The target was a non-specific lipid-transfer protein from Pentapetalae.

Target sequence: MESVAATCVLMILVTSVTNSEATISSCSDVIKNLKPCVNYLMSGSGKPPGPCCSGVKALAAAAATSADKKTACNCIKSTSKSLNINSQLAQALPGNCGISLPISVSPNADCSKVG

Starting minibinder sequence: SEPEEREVEKLVDELQKLARRFKREKDPEILREFIRRSRAIASRLKARLARRLTLLFMYVADDVPPELAGEFEEVMEQVLARGAQAEEEEAAAE

The predicted pose of the binder on its target:
Amino acid sequence: MESVAATCVLMILVTSVTNSEATISSCSDVIKNLKPCVNYLMSGSGKPPGPCCSGVKALAAAAATSADKKTACNCIKSTSKSLNINSQLAQALPGNCGISLPISVSPNADCSKVG
Amino acid sequence: SEPEEREVEKLVDELQKLARRFKREKDPEILREFIRRSRAIASRLKARLARRLTLLFMYVADDVPPELAGEFEEVMEQVLARGAQAEEEEAAAE
């Protein structure tokens, strides 16, 4: 049982690393996932759009390693500051989408605390 | 200065036209020119224009061909860094 479970986990990890499926290798990967959130985060109110929450979920799923999480965090911080994103909406975004995001969506994020 | 900012704004207007053409035509050479011109003005952007250019990069990001991915990412990060710096400069001036 232990050997079979460990073998399955290793195969999943190897497949994830060697596949071209959703991983975070650059800021462009982060941007593609969070692009539907931008108008909401800049000037919206209420509830995030469905495509925005889908992107947040996809980003959370793709952030497998500490390095992935730090890359995403730095990109989000930079982009949020450059676009002057509303901090309150950004901080509330994971909760408003019903998910736990391992990466902060905020211009004031402390990226040393991820991963 | 006001004349310099007006000049840079015209350059960003032209970049917007390039971005729209690229989305219609998907010609990598149009995107290469977009990247080249963006790099040339990146250090001259004030906060408002840096935000505009950042949004143009996000607009075209879905269609970046593999051969331009590295250069696109490099220049996009330069524009993002400048925009963050420019926002800090304006906040400090208040």

All structures and effects on binding described here were computed predictions, not laboratory measurements.

The first design, L80->H in the binder's fourth helix, was likely a setback compared with the starting sequence, which served as the initial reference. L80 had rested against the target's T79, but with histidine there, the binder could not be placed reliably. A polar ring may have been a poor substitute for leucine's flexible hydrocarbon.

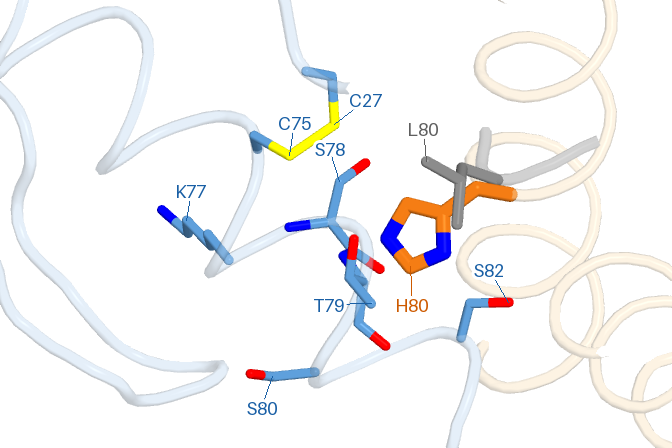
L80->H overlaid on the earlier pose near target S78, T79 and S82, with the old side chain in gray, the new one in orange and target residues in blue. Dashes in these pictures mark polar contacts in a single prediction; the text goes by what most predictions agree on, which may be fewer bonds.

With E77->D on the same binder helix, predicted affinity decreased relative to the reference. E77 had only grazed the target's C27, and aspartate kept its charge while shortening the side chain by one carbon. The binding pose nevertheless became uncertain, which so marginal a contact did not explain.

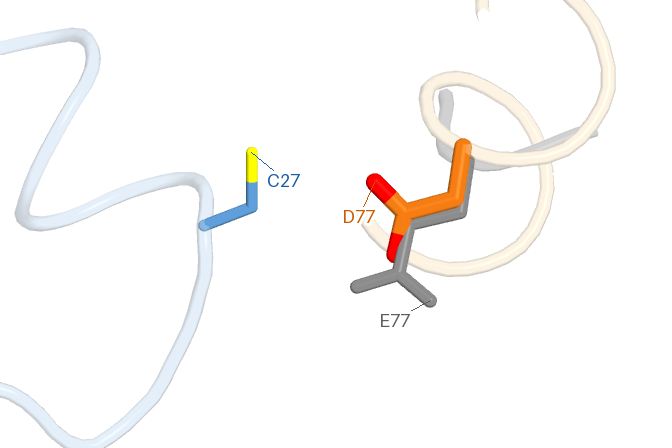
E77->D overlaid on the earlier pose, beside target C27.

Incorporating M58->I in the binder's third helix greatly boosted predicted affinity. Both residues sat against the target's I31, K35 and V38 and made a backbone hydrogen bond to K35, so the gain involved no new partners. Isoleucine is branched close to the backbone and less flexible than methionine, and it may have fitted this largely hydrophobic patch more snugly. This design became the reference.

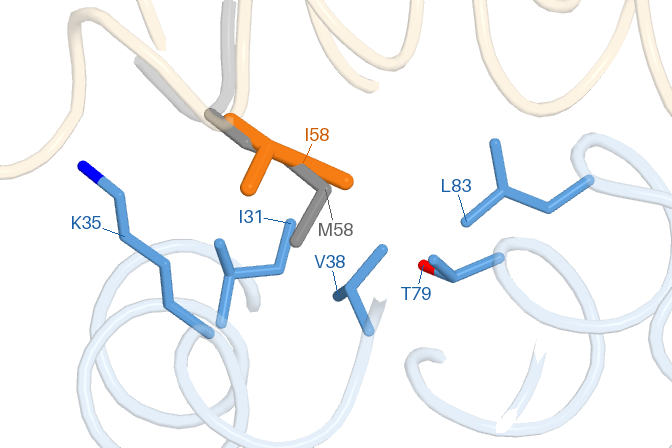
M58->I with target I31, K35 and V38.

Binding was next modelled for D62->Y with E73->M, which together hurt it badly. The binder's D62, in a loop, had formed a salt bridge with target K35. Its E73, in the fourth helix, had leaned on target S26 and C27 while hydrogen bonding to S28 and to the backbone of C27 and S28. Neither replacement carried a carboxylate to sustain those bonds, and no dependable pose emerged, though the blame could not be divided between them.

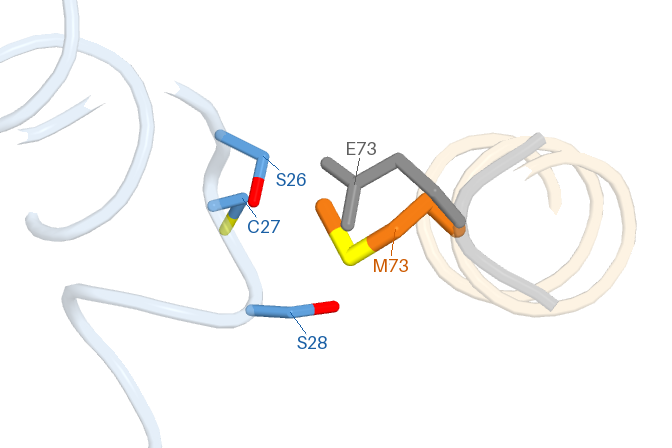
E73->M overlaid on the earlier pose, with target S26, C27 and S28.

When introduced into the binder's fourth helix, A84->W severely impaired predicted binding. The small alanine had been tucked against the target's K81, whereas tryptophan left the arrangement of the complex in doubt. There was plausibly too little room for its large double ring.

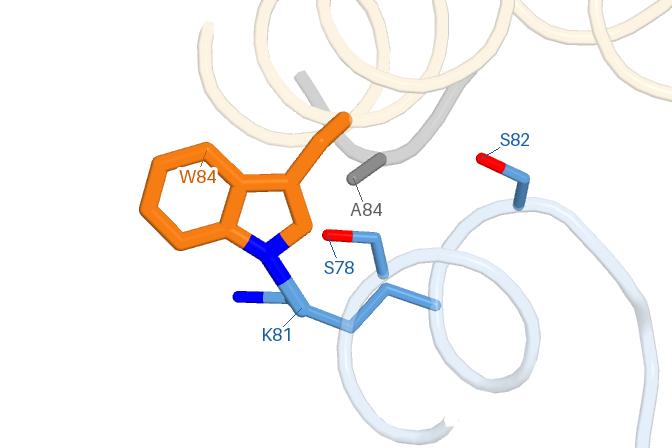
A84->W with target S78, K81 and S82.

After D62->A in the binder's loop, computed affinity for the target was much lower. Alanine removed the negative charge that had paired with target K35, and the binder no longer had a convincing placement. Because this substitution came alone, it pointed more directly to the importance of the aspartate, probably through its salt bridge.

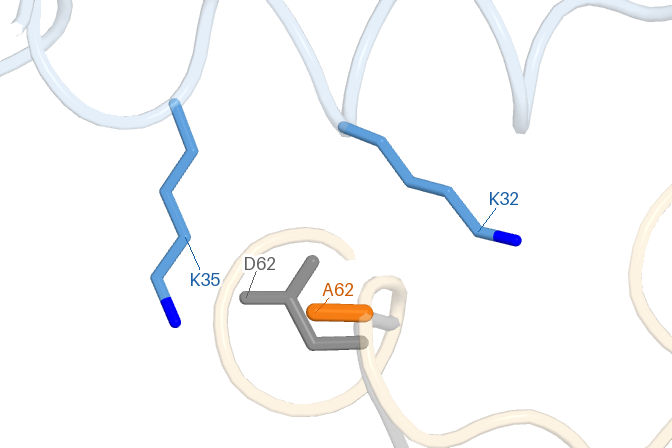
D62->A with target K32 and K35.

The pairing of E77->Q and E87->A, both in the binder's fourth helix, was likely an improvement. Q77 brushed target C27 just as the glutamate had, while position 87 traded packing against target N84 for a glancing contact with K81. These contacts offered little explanation. Shedding two negative charges or adding a helix-friendly alanine might have helped, but neither substitution could be credited separately. Both joined I58 in the new reference.

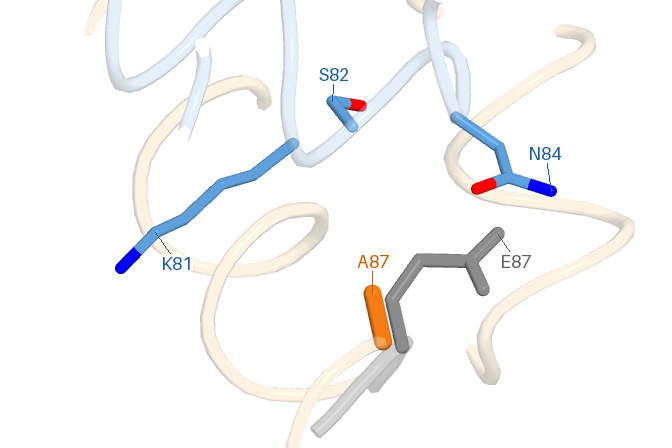
E87->A with target K81, S82 and N84.

With S38->A and T54->F on the binder, predicted affinity fell far below that of the reference. Position 38, in the second helix, had no lasting contact with the target in either form. T54, in the third, had hydrogen bonded to target S82 and packed against L83. Phenylalanine reached target I31 as well as L83 but gave up the hydrogen bond.

Elsewhere, binder L80 gained contact with target S78, while binder E73 lost its packing against S26 and C27, and binder M76 parted from C27. The bulky ring may have nudged the interface out of position.

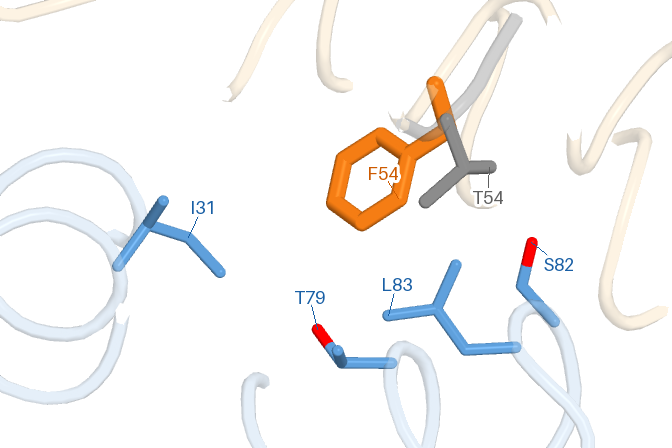
T54->F with target I31, T79, S82 and L83.

Incorporating K23->Q and D62->L sharply reduced expected affinity. K23, in the binder's first helix, had held a positive charge near target K35, and glutamine removed that potential repulsion without making a stable contact. In the loop, L62 lay against target K32 and K35 but could not form a salt bridge. Together with the alanine result, this suggested that hydrophobic contact was no replacement for charge at position 62.

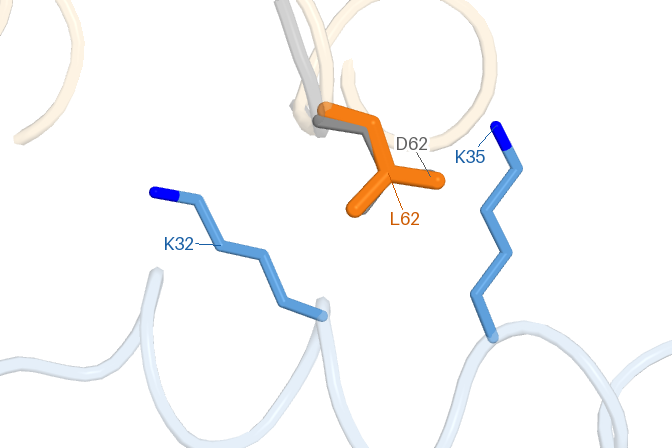
D62->L with target K32 and K35.

Binding was computed for L15->I with T54->M, and the pair weakened it. Position 15, in the binder's first helix, had no consistent target partner before or after. M54 still met target L83, but the hydrogen bond to S82 was gone. Binder L80 again picked up target S78, and binder M76 lost target I31. Both larger, nonpolar replacements for T54 had now fared poorly, hinting that its small size and hydroxyl mattered, although each came with a second substitution.

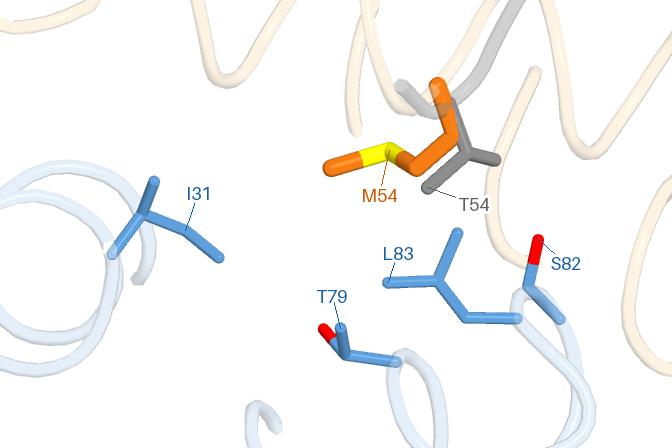
T54->M with target I31, T79, S82 and L83.

When introduced together, A61->I and M76->L improved predicted binding. A61, at the end of the binder's third helix, had scarcely reached target I31 and K32, whereas isoleucine settled against both and against S28. In the fourth helix, L76 kept methionine's contact with target I31 but dropped those with C27 and S28. Better filling of the space at position 61 was a plausible cause, though that substitution was not tested alone. The reference now took on both changes.

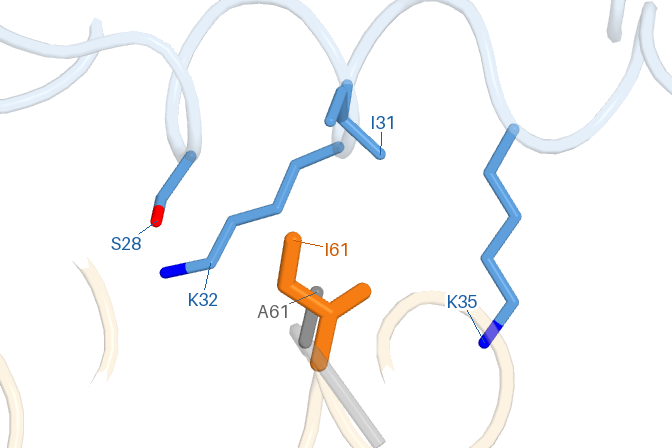
A61->I with target S28, I31, K32 and K35.

After L80->H and A84->S in the binder's fourth helix, modelled affinity was far lower. H80 retained contact with target T79 and added S82, but S84 only skimmed S78, K81 and S82, where alanine had packed against K81. The losses extended along the helix: binder E88 lost its salt bridge to target K81, binder L76 left I31, and binder E73 left S26. Two more polar side chains on this face may have unseated the helix.

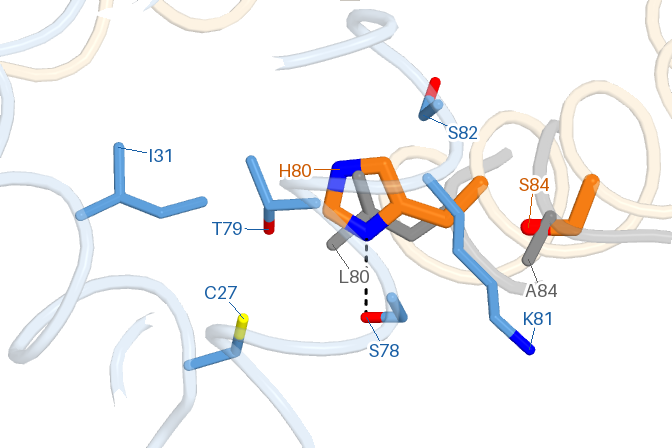
L80->H and A84->S with target S78, T79, K81 and S82.

On its own, L80->A was likely a step backward. Where the binder's leucine had pressed against target T79, alanine made only faint contact with S78, T79 and S82. A new hydrogen bond from binder E73 to target S26 evidently did not compensate. With histidine also disfavored, position 80 appeared to need both reach and hydrophobic character.

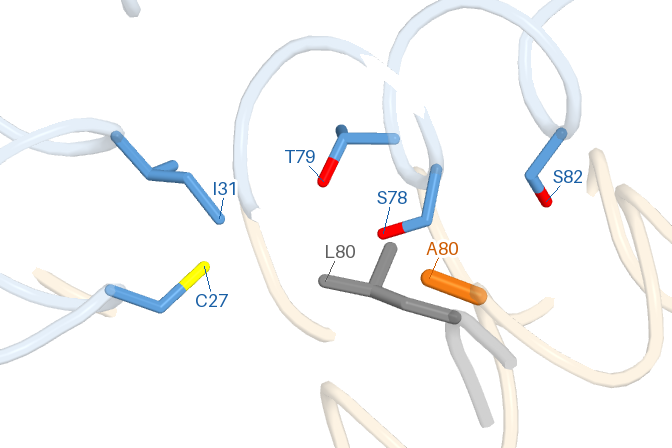
L80->A with target S78, T79 and S82.

With L49->Q and L76->M on the binder, predicted affinity roughly matched the reference, which was kept. Position 49, in the third helix, made no persistent contact with the target either way. The restored methionine regained target C27 and S28 alongside I31, with no evident benefit. This fitted the idea that I61 had supplied the earlier gain, although the accompanying change at 49 left some doubt.

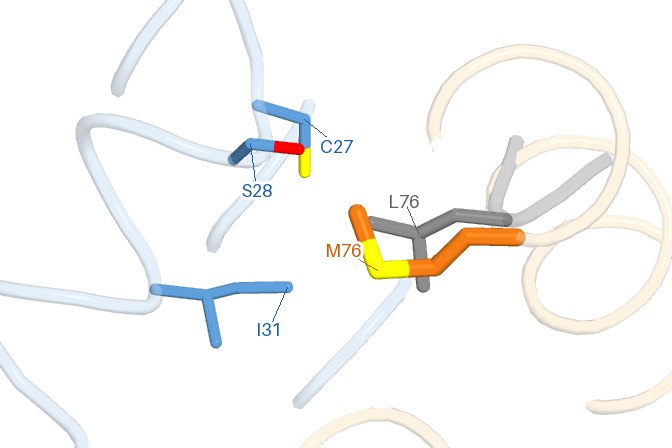
L76->M with target C27, S28 and I31.

Incorporating I61->V left expected affinity about the same. Valine, one carbon smaller, stayed against target S28 and K32 but no longer packed against I31. A branched hydrophobic side chain of either size seemed sufficient at this binder position, and the reference retained isoleucine.

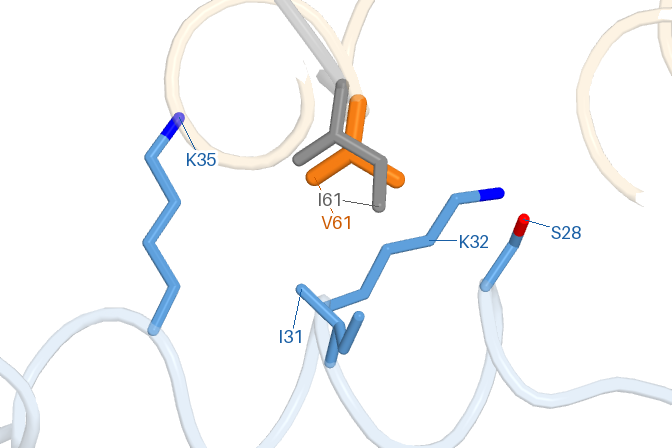
I61->V with target S28, I31, K32 and K35.

Binding was modelled for R51->K in the binder's third helix, which neither helped nor hurt appreciably. Arginine and lysine both lay against target L83. Each carries a positive charge at the end of a hydrocarbon stem, and that stem was presumably what the target's leucine needed. R51 stayed in the reference.

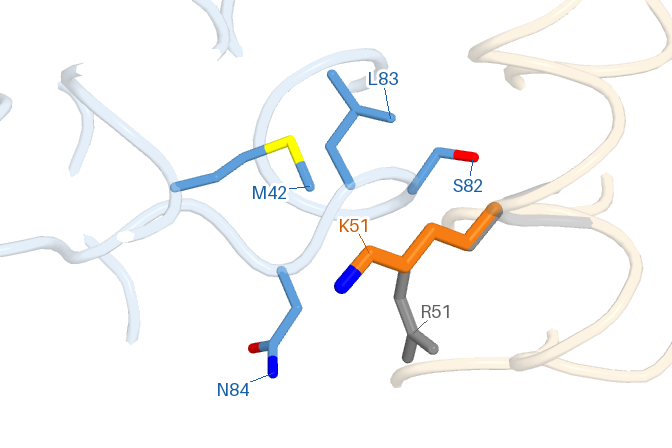
R51->K with target M42, S82, L83 and N84.

The best design overall was the one that added A61->I and M76->L to M58->I, E77->Q and E87->A. It ranked far above the starting sequence in predicted binding, and its interface was modelled with confidence.

Final sequence: SEPEEREVEKLVDELQKLARRFKREKDPEILREFIRRSRAIASRLKARLARRLTLLFIYVIDDVPPELAGEFEEVLQQVLARGAQAAEEEAAAE

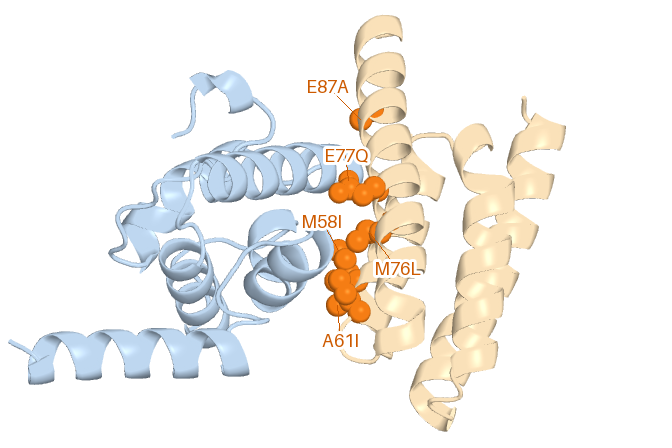
The whole final complex, with the target in pale blue, the binder in pale orange and the side chains that differ from the start as orange spheres.

Taken together, the predictions favored a binder that covered the target's helical surface around I31 with medium-sized hydrophobic side chains. Isoleucine at binder position 58 gave the clearest single gain, while isoleucine or valine suited 61, and leucine or methionine appeared acceptable at 76. Against the target's stretch from T79 to L83, the preferred binder residues were leucine at 80, a small alanine at 84 and threonine at 54, with L55 and either arginine or lysine at 51 meeting target L83.

Around that packing, the favored designs kept their polar anchors: binder D62 paired with target K35, binder E88 paired with K81, binder E73 hydrogen bonded to C27 and S28, and binder T54 hydrogen bonded to S82. The case was strongest for D62, the only one of these replaced on its own. The predictions argued against removing that charge, crowding position 84, or making position 80 small or polar, and more tentatively against putting large nonpolar residues at 54 or 73.